Side-chain replacements in a minibinder against a bacterial tautomerase family protein

The target is a bacterial protein of the tautomerase family.

Target sequence: MPFYTVTTSLKMDSAQKKDVIYGITDITIKLLNIPPDKIQVSIHNSEKDSLGRAGITLDNENFSENSRLIQLDPKNSYYNDLPKSEDMVIIELDIWDSYNLDQKEELVNKINEFFIKTFDLSGDNILILIRDMVPSNWTQNGAIGGRKEFLEKSRTYK

Starting minibinder sequence: SDDEEYERLFRRIRHLARDINYDYVKGREIADDLLDEFADVLEQLIDLSPSVARVVKGYDFDEEGLREIARLFQ

Structure prediction before any mutation:
Amino acid sequence: MPFYTVTTSLKMDSAQKKDVIYGITDITIKLLNIPPDKIQVSIHNSEKDSLGRAGITLDNENFSENSRLIQLDPKNSYYNDLPKSEDMVIIELDIWDSYNLDQKEELVNKINEFFIKTFDLSGDNILILIRDMVPSNWTQNGAIGGRKEFLEKSRTYK
Amino acid sequence: SDDEEYERLFRRIRHLARDINYDYVKGREIADDLLDEFADVLEQLIDLSPSVARVVKGYDFDEEGLREIARLFQ
């Protein structure tokens, strides 16, 4: 049972936010076979002055060069075409502790691929944290995940 | 206690469900012994919980029905 918290500098319109929520949900269904009503996503937009790496905010004109380790070979052209403006995506995935490393790797790879393709992001600007939890730390509609009533009560609406 | 037994069985069935769902999404055949163990643990959960019994009422415990039930434990 997963909850995705997405923090990003990406300026998304309403349609793009719908595409992100759908895309993450679709990837999760296809890889884990979880029912869609148990896949939850929140999106939090952050200004570029509120995101950083290497002590440098994302709105800094030198973020591309100064936020990366590039001192090993100054003649290496690998770093010569760094972008002038960048966005970040940070995903905190809270998930029940059932899944193995291979499933986590497949999930991360597909989510990375989705954001890179959809928004033309640099892969090193995508951070995904996977936080396993026991079901007893998960509640919905006042039902605790490891209790007898959870499966029924978590789907009860009025 | 019934609550401790339920929690032990619930942990077990989540791992069995994970394995069933992984084989399914990979297009692999789900082993009969995996389905048999899933059904056995499920019956024990039903005996401990009228709520679980209501959730799975109306499913057949053939391979297709057990696959659909396994999705509910993820």

All structures and effects on binding described here are computed predictions, not measurements.

The first trial makes the replacement R54L in the starting design, which serves as the reference until a variant improves on it. Arg54, in the binder's third helix, lies against the target's Glu152 and forms a salt bridge with it. After R54L, the predicted affinity for the target is much lower. The variant cannot be placed on the target with confidence, so its contacts are unknown. Leucine can offer a carboxylate neither charge nor hydrogen bonds, which may explain the loss.

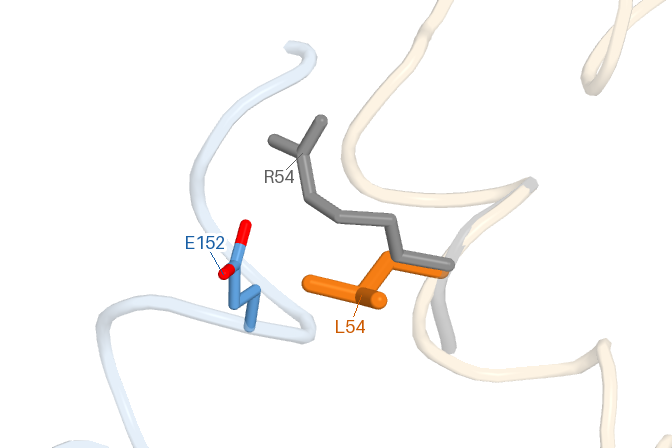
Close-up of R54L and the target's Glu152, with the old side chain in gray, the new one in orange and target residues in blue. Here and below, any dashes link polar atoms that lie close in one sampled model; the text follows the consensus of the predictions, so the two can differ.

Near the start of the first helix, D3G replaces an aspartate that pairs with the target's Lys148. Our model suggests that D3G hinders recognition of the target. Gly3 makes no lasting contact. The missing salt bridge is a likely cause, and glycine's flexibility may also loosen the helix.

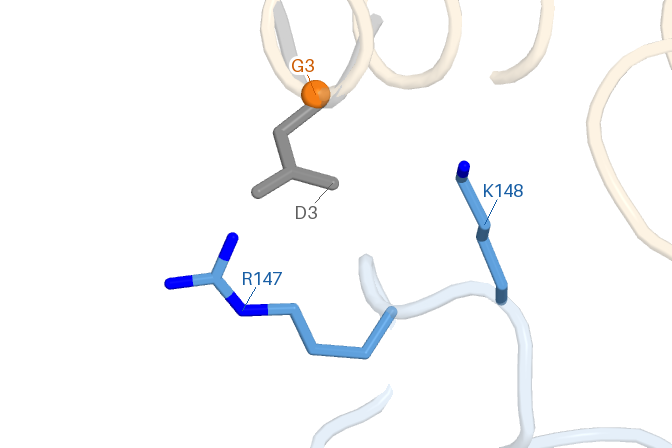
D3G beside the target's Arg147 and Lys148.

Further along that helix, F10M replaces a phenylalanine resting on the target's Trp96, Pro135 and Gly146. The F10M mutant should bind far less avidly than the reference. Met10 finds no steady partner. The binder's Arg18 now only leans on the target's Ser98 instead of hydrogen bonding to its backbone, and the binder's Ser51 loses its bond to the Lys148 backbone. A flexible chain, though hydrophobic, seems a poor substitute for a flat ring on this patch.

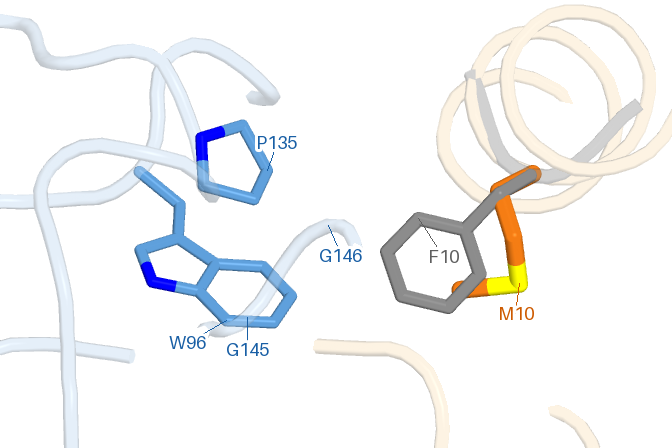
F10M with the target's Trp96, Pro135, Gly145 and Gly146.

The Y6V variant is built from the reference by replacing a first-helix tyrosine that lies against the target's Arg147 and Lys148. It is predicted to be much the weaker binder, and no reliable bound arrangement emerges. An aromatic ring can cover the long stems of arginine and lysine, whereas valine is probably too short to do so.

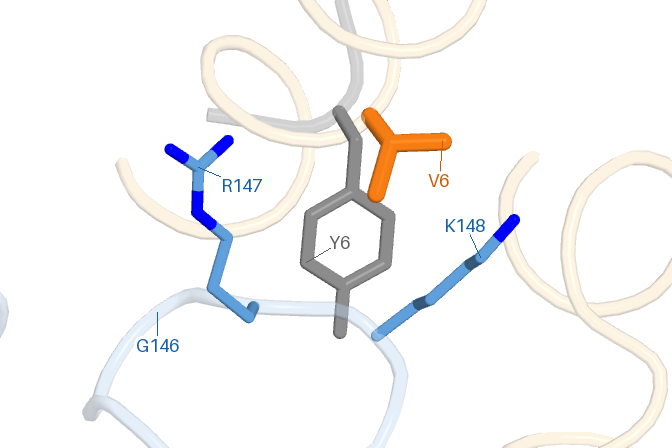
Y6V alongside the target's Gly146, Arg147 and Lys148.

The trial of F10A returns to the ring that sits on the target's Trp96, Pro135 and Gly146. Once F10A is in the sequence, affinity is expected to be far lower. Ala10 has no stable contact. The backbone of the binder's Gln74 gains a hydrogen bond to the target's Tyr99, but the binder's Arg14 loses its salt bridge to Asp97, and the Arg18 and Ser51 bonds to the target backbone break again. Together with F10M, this suggests that the ring helps seat the wider interface.

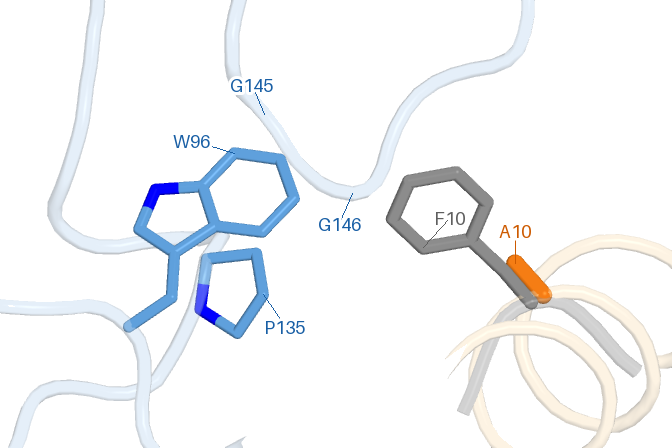
F10A with the target's Trp96, Pro135, Gly145 and Gly146.

At the binder's C-terminus, Q74F replaces a glutamine that hydrogen bonds to the backbone of the target's Leu32 and touches Ile34. After Q74F, the computed affinity falls sharply. Phe74 lies against the target's Ile34, Ser98 and Tyr99 and makes a backbone-to-backbone hydrogen bond with Met1. However, the Leu32 bond is gone, as is the bond from the binder's Arg18 to the Ser98 backbone. The ring may be crowding a site better served by polar groups, so touching more residues need not help.

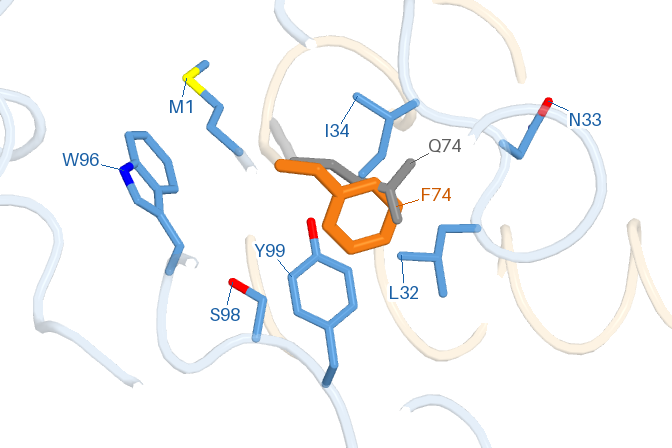
Q74F among the target's Met1, Leu32, Asn33, Ile34, Trp96, Ser98 and Tyr99.

In the first helix, K26M replaces the lysine that forms a salt bridge with the target's Glu106. Our model suggests that K26M weakens recognition of the target. Met26 has no consistent contact, the binder's Gln74 lets go of Leu32 and Ile34, and Arg18 trades its hydrogen bond to Ser98 for simple contact. Methionine has much of lysine's reach without its charge, so the charge is probably what matters.

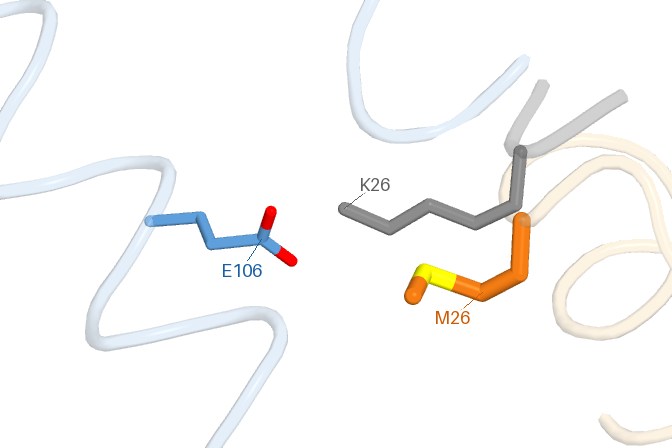
K26M opposite the target's Glu106.

Midway along the same helix, H15F replaces a histidine that rests against the target's Ser98. The H15F mutant should bind more avidly than the reference, and it becomes the new reference, so subsequent trials carry Phe15. The new ring also rests on Ser98, and the contacts alone do not explain the gain. One possibility is that a less polar ring sheds water more easily as it meets the target.

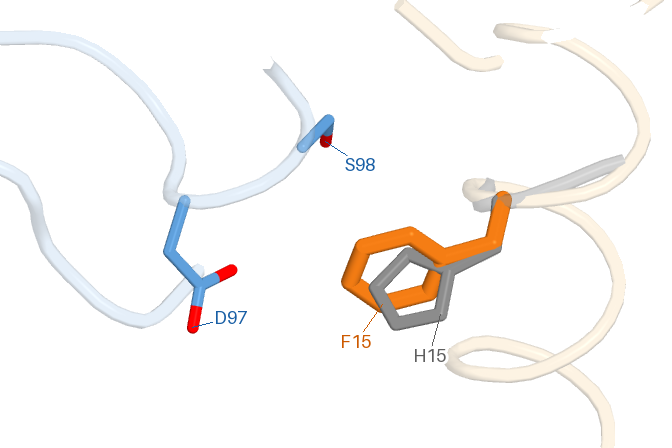
H15F next to the target's Asp97 and Ser98.

The L72M variant alters a fourth-helix leucine that only grazes the target's Met1, Pro35, Leu151 and Arg155. It is predicted to be neither appreciably stronger nor weaker, and the reference keeps Leu72. Met72 brushes Leu151 and Arg155, while the binder's Gln74 gains a hydrogen bond to the Asn33 backbone. With so little direct contact, this position seems to accept either hydrophobic side chain.

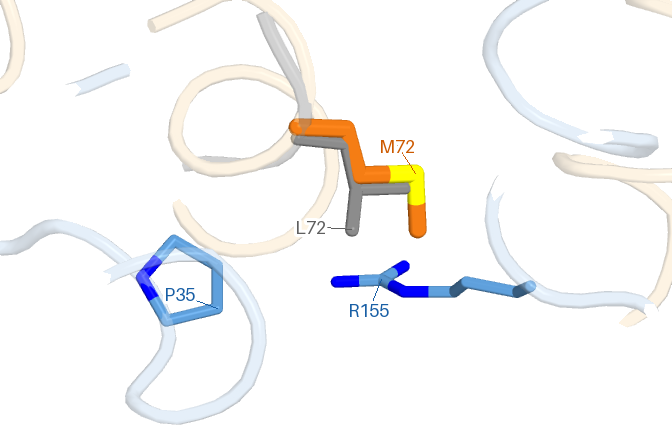
L72M near the target's Pro35 and Arg155.

The replacement Y6M revisits the tyrosine lying on the target's Arg147 and Lys148. With Y6M in the sequence, affinity is expected to drop steeply. Met6 touches only Lys148. The binder's Asp3 loses its salt bridge to that lysine, and farther away Val25 leaves the target's Leu31 and Gln74 leaves Ile34. Since neither valine nor methionine stands in for tyrosine, the breadth of the ring probably counts for more than hydrophobicity alone.

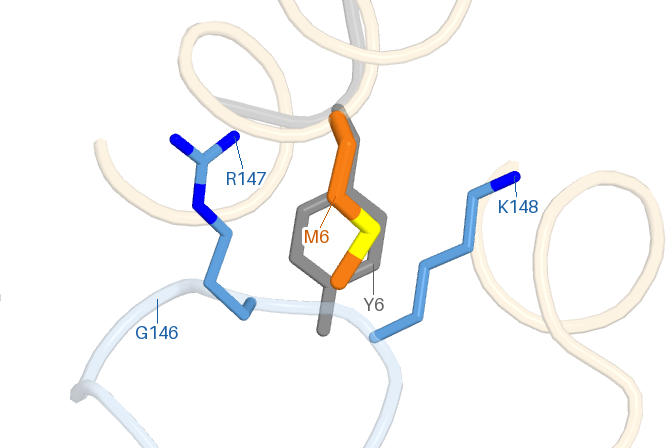
Y6M alongside the target's Gly146, Arg147 and Lys148.

In the third helix, S51R replaces a serine that hydrogen bonds to the target's Glu152 and to the backbone of Lys148. After S51R, the predicted affinity is much lower. Arg51 lies against the target's Glu149 and keeps neither bond. The binder's Phe10 gains contact with Leu151 and its Leu72 backbone bonds to Lys38, but hydrogen bonds from Arg14 to Ser98 and from Ser49 to the Lys148 backbone disappear, along with the packing of Arg54 on Glu152. Despite the nearby glutamates, arginine is probably too large for so close an approach.

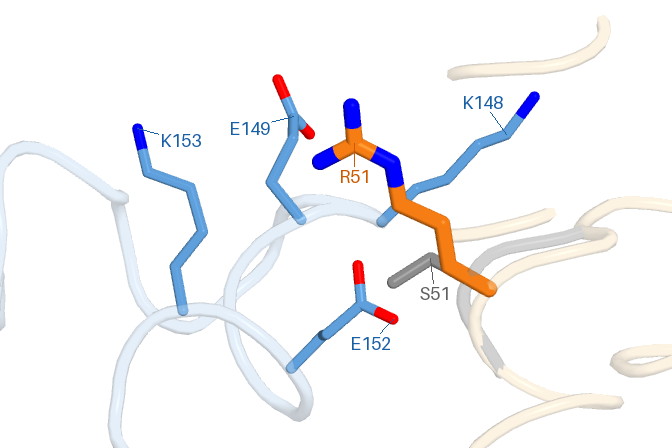
S51R with the target's Lys148, Glu149, Glu152 and Lys153.

The S51N trial puts asparagine in place of the same serine, the partner of the target's Glu152 and Lys148 backbone. Our model suggests that S51N impairs recognition. Asn51 keeps a hydrogen bond to Glu152 and touches Lys148 and Glu149, but lacks the backbone bond. The penalty is smaller than with arginine, consistent with a tight site where a small hydroxyl fits best.

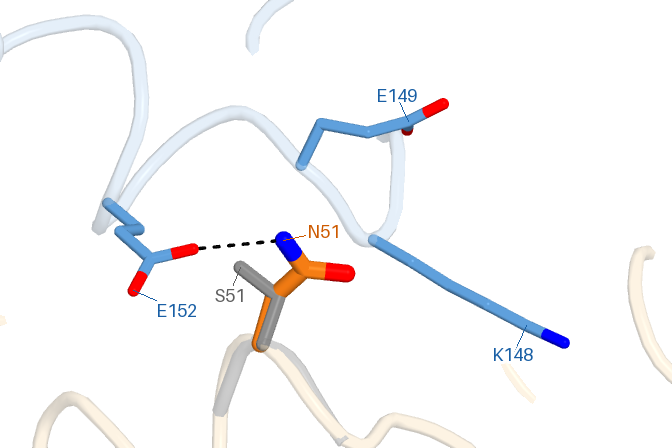
S51N with the target's Lys148, Glu149 and Glu152.

Back in the first helix, V25G replaces a valine nestled against the target's Leu31 and Asn33. The V25G mutant should bind much less avidly than the reference. Gly25 holds no steady contact, the binder's Tyr24 parts from Asn33, and Gln74 parts from Ile34, although Arg18 gains contact with Tyr99. Removing the side chain probably leaves a gap and makes the helix less stable.

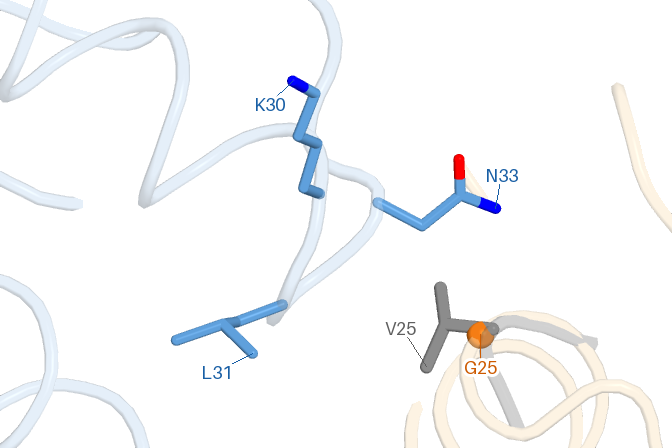
V25G facing the target's Lys30, Leu31 and Asn33.

The V55N variant changes a third-helix valine that sits on the target's Leu151 and Glu152. It is modelled as a markedly weaker binder. Asn55 touches only Leu151. The binder's Ser51 shifts its hydrogen bond from the Glu152 side chain to that residue's backbone, and Gln74 loses Ile34. A polar amide pressed against leucine likely gives up water without finding a hydrogen-bond partner in return.

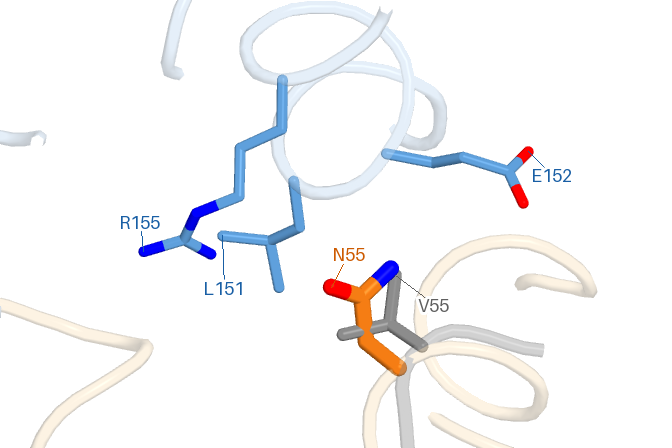
V55N against the target's Leu151, Glu152 and Arg155.

In the fourth helix, F73L replaces a phenylalanine that also packs against the target's Leu151. Once F73L is present, affinity is predicted to be far lower. Leu73 hardly reaches Leu151. The binder's Phe10 also slips off Pro135 and Gly146, and Arg14 loses its hydrogen bond to Ser98. The larger ring may both fill the space beside Leu151 and help hold the first helix in position.

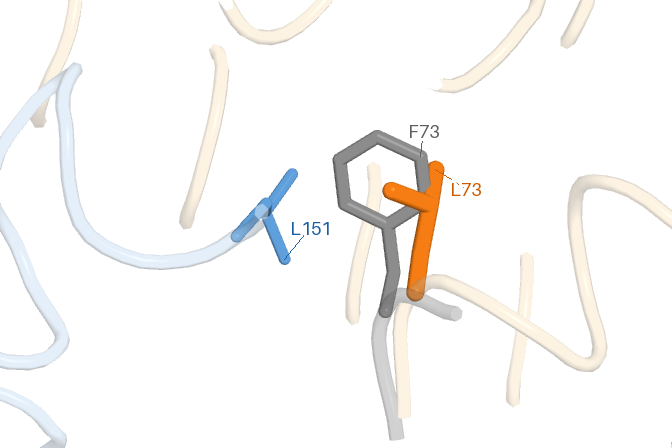
F73L beside the target's Leu151.

The replacement F73N exchanges that same ring on the target's Leu151 for an amide. After F73N, the computed affinity is greatly reduced, and the binding mode is too uncertain to assign contacts. Asparagine is both smaller and more polar than phenylalanine. As leucine also fares badly, lost bulk or shape is the simplest shared explanation.

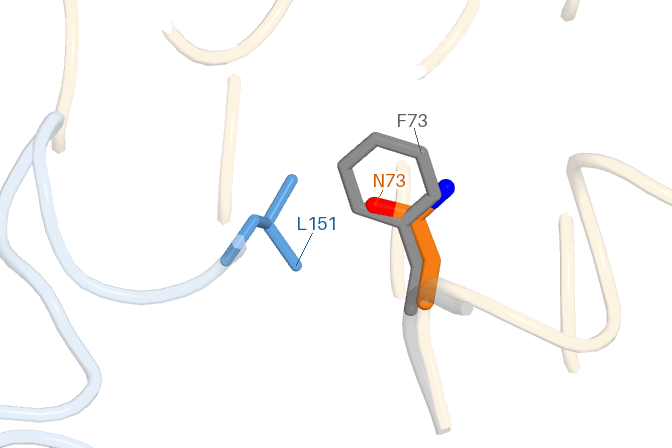
F73N beside the target's Leu151.

The trial of R54Q returns to the arginine that packs and pairs with the target's Glu152. Our model suggests that R54Q hinders recognition. Gln54 still lies against Glu152, but the salt bridge is absent, and the binder's Ser51 loses its bond to the Lys148 backbone. A neutral polar chain appears to preserve part of arginine's role, and the comparison with leucine points to a preference for positive charge.

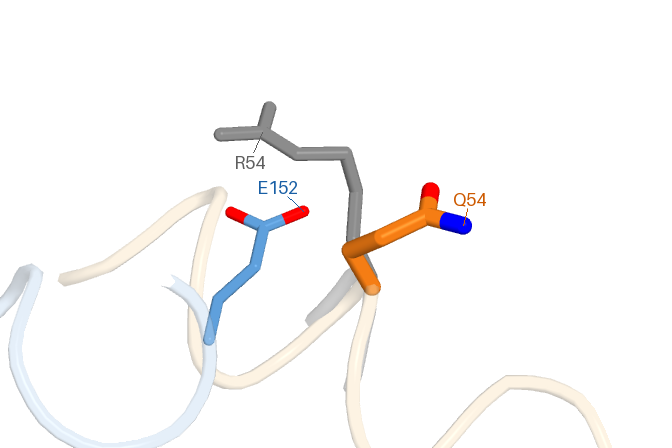
R54Q opposite the target's Glu152.

In the first helix, R14M replaces an arginine that rests on the target's Trp96 and Pro135, forms a salt bridge with Asp97 and hydrogen bonds to Ser98. The R14M mutant should bind more avidly than the reference, and it takes over that role. Met14 gives up the polar bonds and packs against Trp96, Ser98 and Pro135, while the binder's Gln74 gains a hydrogen bond to the Asn33 backbone. Methionine may suit the tryptophan and proline better than a charged group that is costly to strip of water. The binder's Arg11 still pairs with Asp97, which may soften the loss of the salt bridge.

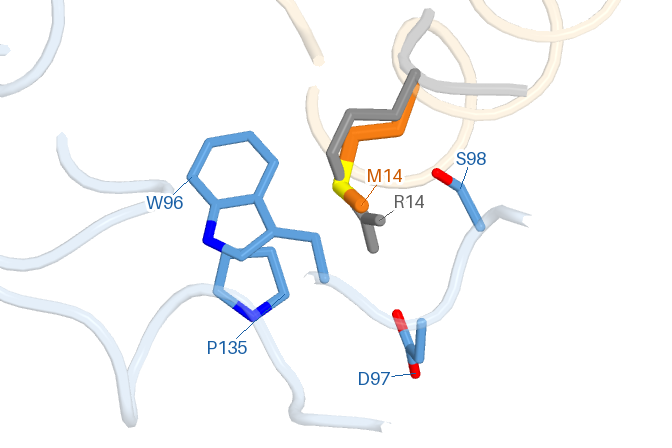
R14M with the target's Trp96, Asp97, Ser98 and Pro135.

The best design overall carries R14M/H15F. It is predicted to bind far better than the starting design, and its interface is modelled with confidence.

Final sequence: SDDEEYERLFRRIMFLARDINYDYVKGREIADDLLDEFADVLEQLIDLSPSVARVVKGYDFDEEGLREIARLFQ

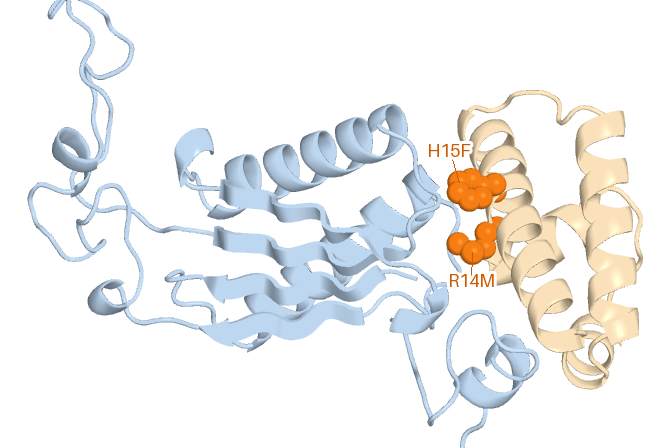
The whole final complex, with the target in pale blue, the binder in pale orange and the side chains that differ from the start as orange spheres.

For this target, the predictions favor a nonpolar face on the binder's first helix: Phe10 and Met14 over the target's Trp96 and Pro135, Phe15 on Ser98, and Val25 against Leu31 and Asn33. They also favor the ring of Tyr6 along the target's Arg147 and Lys148, and Val55 and Phe73 against its Leu151. Position 72 accepts leucine or methionine.

Among polar contacts, the predictions favor the binder's Asp3, Lys26 and Arg54 opposite the target's Lys148, Glu106 and Glu152, respectively, with a small hydroxyl at position 51 and glutamine at 74 to bond with the target backbone. They disfavor neutralizing those charges, replacing the rings at 6, 10 or 73 with nonaromatic side chains, enlarging Ser51, putting phenylalanine at 74, stripping the side chain from 25, or placing a polar amide against the target's Leu151.